Interviewer: The target is a putative lumazine-binding protein from Pseudomonadota: MNEIQTIATAINGYFDLMYEADDSRFPDVFHEASLIHGLREGKLTAWSASEFRDVMRNRPSPASLKSPRDQEILSIEHTLPDLASAKVRVRIGQIGFLDHLTYHRVDGKWLVTSKAFHVAQIFPTGS

The starting binder is a nanobody, numbered sequentially along its chain: EVQLVESGGGVVQPGGSLRLSCVASRIKFGVDVVAWYRQTPGNQRDWLATIDSGGNTVYADSVKGRFTVSRDNAKNTVYLQMNSLRPEDTALYYCRDELFVYWGQGTLVTVSS

Here is the predicted structure of the unmutated complex.
């Protein structure tokens, strides 16, 4: 199996985590040392992995709300044997996020080690 | 434990205008995307409009051209300007945080013929 396919499989695991929010799967997707940033209201949010895990615990999952599932891999760049990046879109309820993900291969697993996100789109509802 | 509080509801004649406010308090994780909904008795809540922190908006077809959503980030307040009101706009109006799904208590708008 080529490395792009392996990285894409890891990204699909990321999409599953965002949609289902199964807390037990969080360490299968994010490394514990990962950092998460997003620009919100002109201020930079900066979360540790554990803080972002808490954010996810404090919101209902898109699956629990029966929200439409809408996600896309925009690009994957595999630059070195243990380093990759990806740009993805992911829908959480009415909100479409654009995420920049940095991956490292750690102990044979591709884990997110950095995430930068921004709201990129709002989907209409009730139509 | 974000708390959203709507205000500005009241009684208005057809063709009139009202401005609703949604004030966020006790903000722990921020209030980035806010939507307005309304509910008539016996029905589910209908989505009306949504605004993000950058001021980007989207509207339901039923209210385009009559309703305008805006926000003042310094005041943690989102507004719904309602113009050309009709009796069928009579409803309980709610705001909701679209990421964490916190609802306000609602504010009543009555458009009497």
């Amino acid at each position: 199996m080529n490395e792009i396919q392996t990285i894409a499989t890891a990204i699909n695991g990321y999409f599953d985590l965002m949609y289902e929010a199964d807390d037990s799967r969080f360490p299968d997707v994010f490394h514990e040392a990962s950092l998460i940033h997003g620009l919100r209201e002109g201020k930079l949010t900066a979360w540790s992995a554990s803080e972002f895990r808490d954010v996810m615990r404090n919101r209902p999952s898109p699956a629990s709300l029966k929200s439409p599932r809408d996600q896309e891999i925009l690009s994957i760049e595999h630059t070195l044997p243990d380093l990759a990046s990806a740009k993805v879109r992911v829908r959480i309820g009415q909100i479409g996020f654009l995420d920049h993900l940095t991956y490292h291969r750690v102990d044979g697993k591709w884990l997110v080690t950095s995430k930068a996100f921004h709201v990129a789109q709002i989907f209409p509802t009730g139509s | 434990e974000v708390q959203l509080v709507e205000s500005g509801g009241g009684v208005v004649q057809p063709g009139g205008s009202l401005r609703l406010s949604c004030v966020a308090s006790r903000i722990k994780f921020g209030v980035d995307v806010v939507a307005w909904y309304r509910q008539t008795p016996g029905n589910q809540r209908d989505w009306l409009a949504t605004i993000d922190s950058g001021g980007n908006t989207v509207y339901a077809d039923s209210v385009k051209g009559r309703f305008t959503v805006s926000r003042d980030n310094a005041k943690n307040t989102v507004y719904l300007q309602m113009n050309s009101l009709r009796p069928e706009d009579t409803a309980l109006y709610y705001c909701r945080d679209e990421l964490f799904v916190y609802w306000g208590q609602g504010t009543l708008v009555t458009v009497s013929s």

Where does it sit?

Designer: Across a surface of strands, helices and loops. From CDR1, F29 lies against the target's V55 and N58 and hydrogen-bonds to R40 through the backbone. CDR2 covers target I122, and the binder's framework W47 rests on P124 and T125. From CDR3, L99 meets target R59, I92, I95 and F97, with F100 on V55 and R59, and V101 on P60. All the structures and binding changes here come from a computational model, not from measurement.

Interviewer: What does G30->P do in CDR1?

Designer: It makes the variant less likely to bind, by the model. G30 only grazes target R40, and with proline there is no reliable placement for the binder. Proline restricts the backbone and removes its amide hydrogen, either of which may matter here.

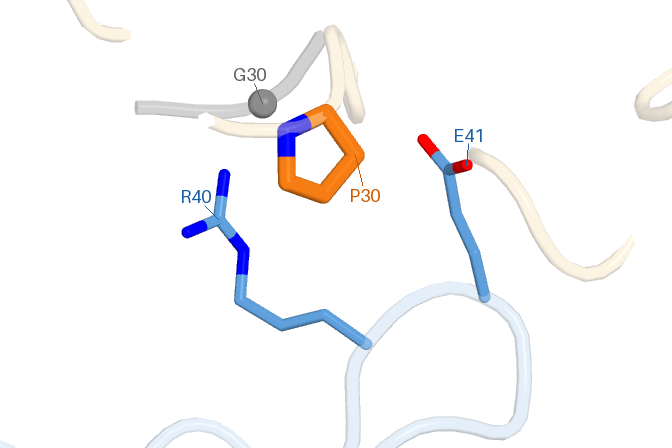
G30->P near target R40 and E41, overlaid on the earlier pose, with the old residue gray, the new one orange and the target's residues blue. In every panel, a dashed line is a polar contact in that particular model; a bond that most other predictions lack is treated as absent in the text.

Interviewer: And S53->T in CDR2?

Designer: Binding is predicted to be weaker. S53 brushes target E41, while the threonine variant cannot be placed with confidence. The extra methyl may crowd that spot, but so light a contact explains little.

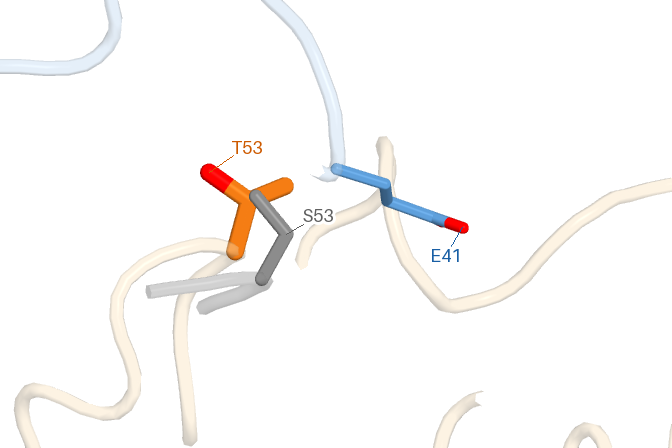
S53->T beside target E41, overlaid on the earlier pose.

Interviewer: What about F29->T/L99->F, in CDR1 and CDR3?

Designer: That variant is predicted to bind more tightly and becomes the current lead. The pose shifts. Position 29 gives up target V55, N58 and its bond to R40, and touches T45. F99 keeps target F97, trades I92 and I95 for R40, W47 and F117, and forms a backbone hydrogen bond to R59. The binder's G30 now bonds to R40, and V33 reaches V119 and I122. A ring plausibly suits those aromatic neighbours, but I can't credit either substitution alone.

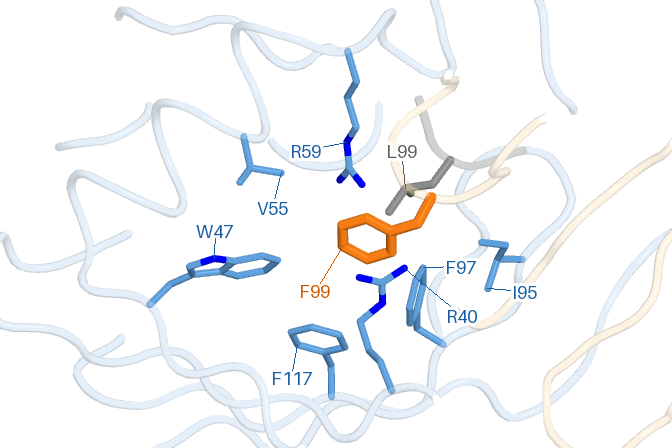
L99->F among target R40, W47, R59, F97 and F117.

Interviewer: How does N56->L fare in CDR2?

Designer: It is expected to be a stronger binder, and takes over as the current lead. Asparagine hardly reaches target I122, whereas leucine lies against both I122 and Q121. Covering that hydrophobic strand surface seems to outweigh losing T29's contact with target T45 and F99's with F117.

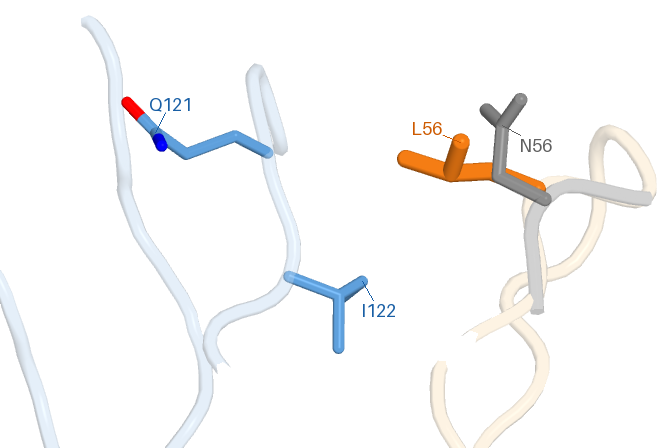
N56->L beside target Q121 and I122.

Interviewer: And V58->L, nearby?

Designer: The model makes it less likely to bind than the current lead. Leucine keeps valine's contacts with target I122 and P124 and adds F123. T29 also bonds to R40, and F99 regains F117. But the binder's L56 loses Q121, so the longer side chain may disturb its neighbour's fit.

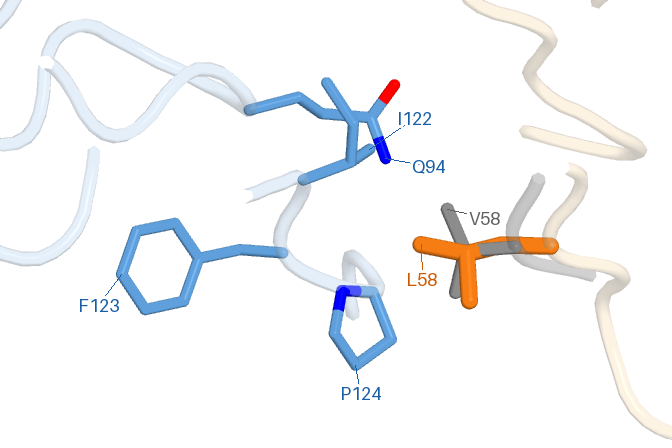
V58->L with target I122, F123 and P124.

Interviewer: What happens with D32->Y in CDR1?

Designer: I expect a weaker binder from the predictions. Tyrosine lies against target R40 as aspartate does, but the binder's F99 loses its own contact with that arginine. Giving up a negative charge beside R40 may be the cost.

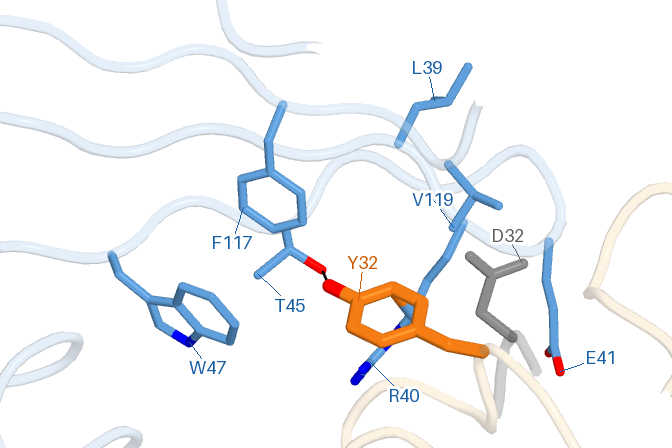
D32->Y near target R40 and E41.

Interviewer: How about V31->I/V58->L, in CDR1 and CDR2?

Designer: This pair is predicted to bind more weakly. Position 31 keeps its backbone bond to target E41, and L58 again adds F123 while L56 loses Q121. T29 gains a bond to R40, but G30 loses one, and the binder's W47 loses its bond to target Q94. V58->L is unfavorable alone, so isoleucine's share is unclear.

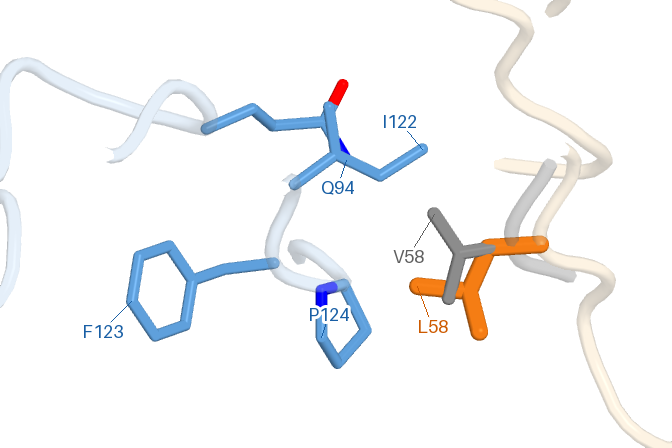
V58->L with target Q94, I122, F123 and P124.

Interviewer: What does E98->Y do in CDR3?

Designer: By the model, it leaves the nanobody far less likely to bind. E98 rests against target I95, and the tyrosine variant has no dependable pose. A hydrophobic neighbour might seem to invite a ring, but the bulk or the lost charge may upset the loop.

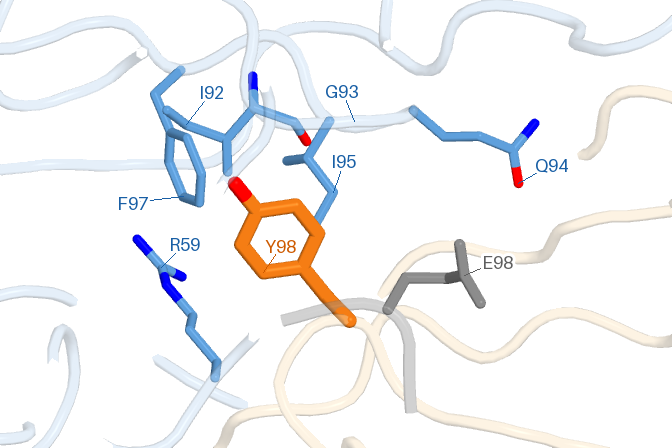
E98->Y near target I95 and F97, overlaid on the earlier pose.

Interviewer: And F100->Y/V101->Q, further along that loop?

Designer: A much weaker binder is expected. Position 100 still meets target V55 and position 101 still meets P60, but L56 loses Q121 and F99 loses R40. Both substitutions bring polar groups to nonpolar partners, which may be costly, though their effects can't be separated.

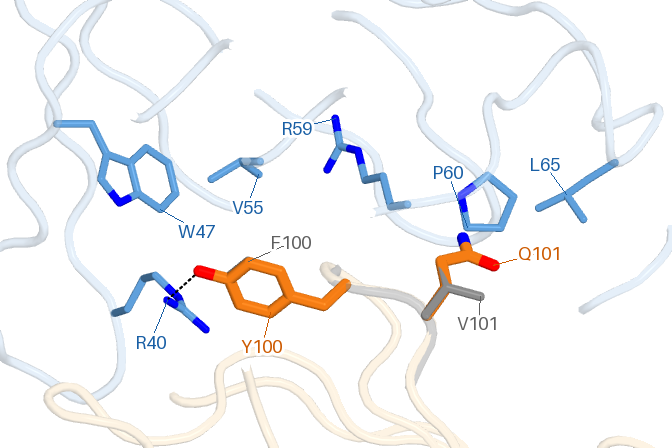
F100->Y/V101->Q near target V55, R59 and P60.

Interviewer: What about T29->M/G30->D in CDR1?

Designer: Predicted binding is far weaker. In the current lead, both positions make backbone hydrogen bonds to target R40, and the variant's placement is too uncertain to read. Since proline at 30 is also unfavorable, the loop may need glycine's flexibility, but methionine could contribute too.

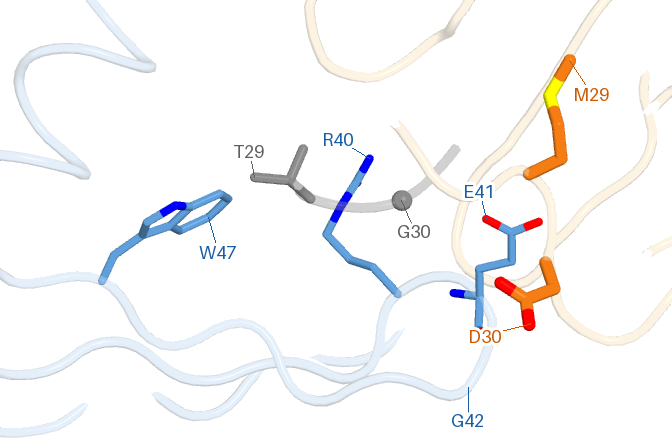
T29->M/G30->D near target R40 and E41, overlaid on the earlier pose.

Interviewer: How does D32->N compare?

Designer: It is much less likely to bind, according to the model. D32 sits against target R40, and with asparagine no convincing complex emerges. The shape is nearly unchanged, so this and the tyrosine variant together suggest that the negative charge matters.

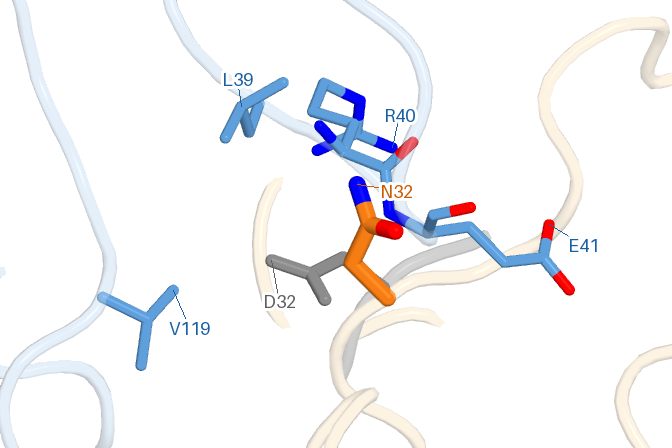
D32->N near target R40 and E41, overlaid on the earlier pose.

Interviewer: And V58->L/V101->G, in CDR2 and CDR3?

Designer: The prediction is a far weaker binder. The valines cover target I122, P124 and P60, and the variant has no trustworthy pose. The drop exceeds that of V58->L alone, suggesting that glycine adds a cost by uncovering P60 or loosening CDR3.

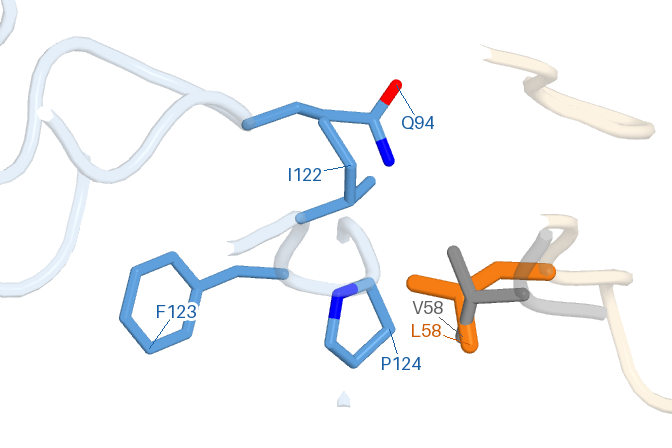
V58->L with target I122, F123 and P124.

Interviewer: What does F99->Y do in CDR3?

Designer: It is predicted to bind much more weakly. F99 lies among target R40, W47, V55 and F97, with a backbone bond to R59. Tyrosine keeps V55, F97 and a bond to R59, and adds I95, but leaves R40 and W47. The binder's own W47 also parts from target Q94. This largely hydrophobic pocket may accommodate a hydroxyl poorly.

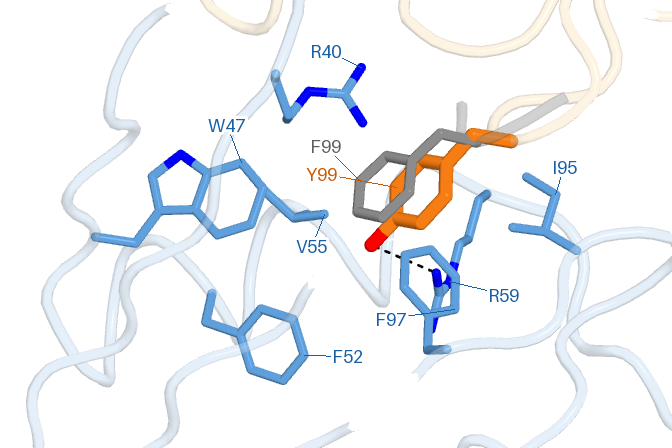
F99->Y among target R40, W47, V55, R59, I95 and F97.

Interviewer: How about T50->I/E98->R, in CDR2 and CDR3?

Designer: Binding becomes far less likely, by the model. T50 hydrogen-bonds to target Q94 and touches I122, while E98 rests on I95. The variant can't be placed reliably. Isoleucine removes a hydroxyl and arginine reverses a charge, and either could be responsible.

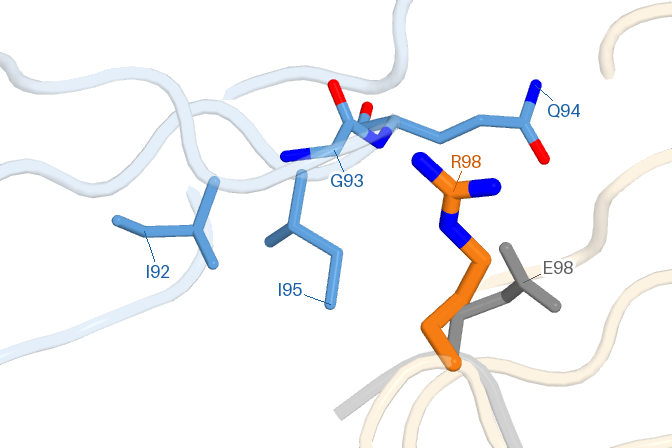
E98->R near target Q94 and I95, overlaid on the earlier pose.

Interviewer: And F99->D in CDR3?

Designer: That is expected to be a much weaker binder, and its pose is unresolved. Target R40 and R59 might look attractive to an acid, but aspartate cannot replace the ring's packing against W47, V55 and F97. As with tyrosine, polarity seems unwelcome here.

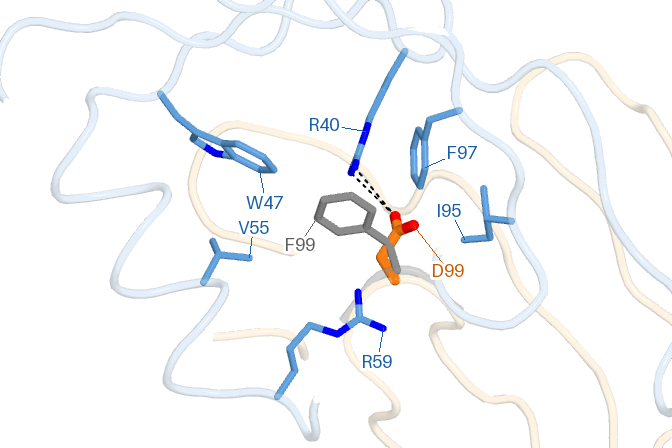
F99->D with target R40, W47, V55, R59 and F97.

Interviewer: What about D97->E, in the same loop?

Designer: Predicted binding is essentially unchanged, so the current lead stays. Aspartate only skims target R40, while the longer glutamate forms a salt bridge with it. Meanwhile the binder's R71 loses its salt bridge with target E41, and the two may cancel.

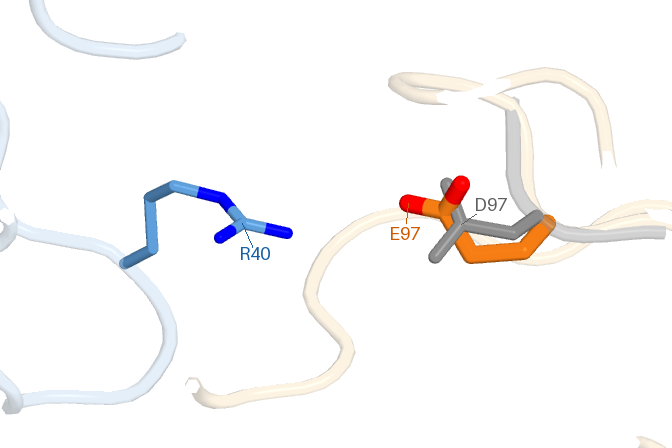
D97->E beside target R40.

Interviewer: How does T29->Y fare in CDR1?

Designer: The model predicts tighter binding, making it the current lead. Tyrosine keeps threonine's backbone bond to target R40, lies against W47, D54 and V55, and hydrogen-bonds to D54. The binder's K28 gains a salt bridge with D54, while D32 and S53 bond to the backbone of target E41 and G42, respectively. V33 loses I122 and the binder's W47 loses Q94. A ring with a polar tip seems well matched to this partly hydrophobic, partly acidic patch.

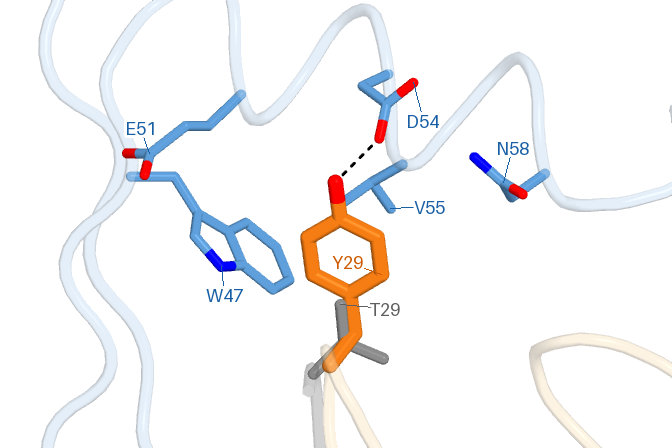
T29->Y with target W47, D54 and V55, the old binder overlaid on the new pose.

Interviewer: What does F100->A do in CDR3?

Designer: It gives a far weaker binder in the predictions. F100 covers target V55, N58 and R59, whereas alanine makes only glancing contact with N58, R59 and P60. F99 picks up target W47, but Y29 loses its bond to D54, and D32 and S53 lose theirs to E41's backbone. The ring probably helps seat the other loops too.

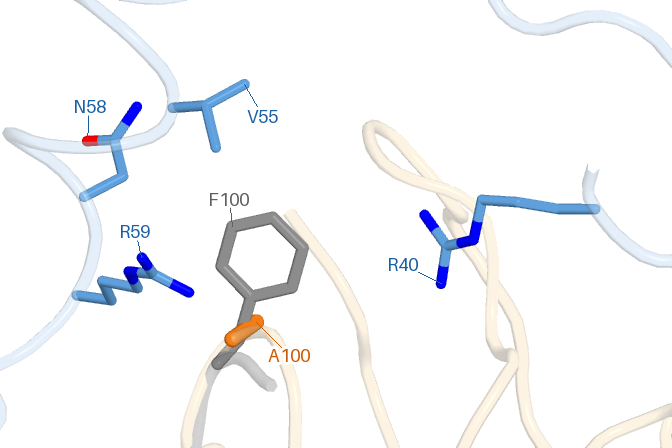
F100->A with target V55, N58 and R59.

Interviewer: And V33->I in CDR1?

Designer: It is predicted to bind more weakly than the current lead. Both side chains lie against target I95, and T50 even gains a hydrogen bond to Q94. The contacts don't explain the decline.

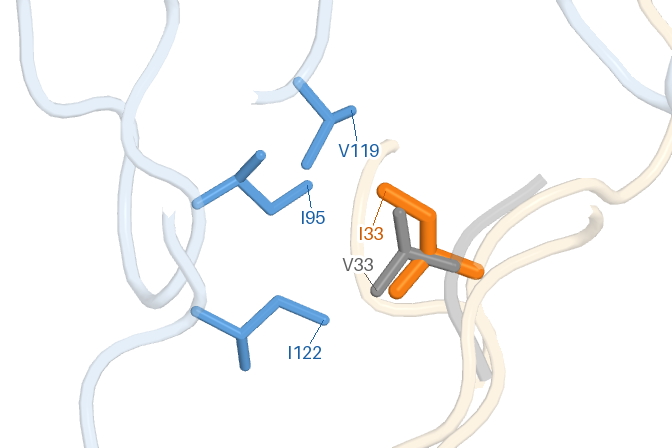
V33->I near target I95, V119 and I122.

Interviewer: Which design is best overall?

Designer: The one carrying F29->Y/N56->L/L99->F. It is predicted to bind far more tightly than the starting nanobody, though its modelled interface is only moderately confident.

Its sequence is: EVQLVESGGGVVQPGGSLRLSCVASRIKYGVDVVAWYRQTPGNQRDWLATIDSGGLTVYADSVKGRFTVSRDNAKNTVYLQMNSLRPEDTALYYCRDEFFVYWGQGTLVTVSS

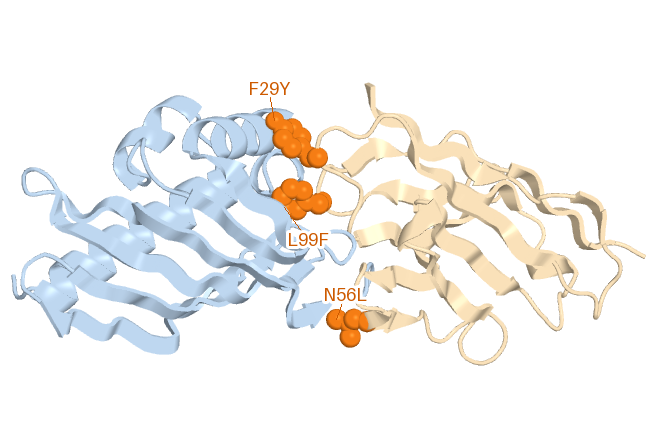
The final complex, with the target pale blue, the binder pale orange and the side chains that differ from the start as orange spheres.

Interviewer: What does this target want from a binder?

Designer: The predictions favor a hydrophobic centre with polar contacts around it. In CDR3, that means phenylalanine at 99 against target V55, R59, I95 and F97, another at 100 over V55, N58 and R59, and valine at 101 on P60 and L65. In CDR2, they favor leucine at 56 on target Q121 and I122, compact valine at 58, and serine at 53 by the E41 and G42 backbone. In CDR1, they favor tyrosine at 29 reaching target W47 and D54, with K28 pairing with D54, glycine at 30, and aspartate at 32 beside R40.

They disfavor polar groups at 99, losing the ring at 100, removing the acid at 32 or 98, and extra bulk at 33, 53 or 58. An added contact is not enough in itself, especially when another part of the binder loses one in exchange.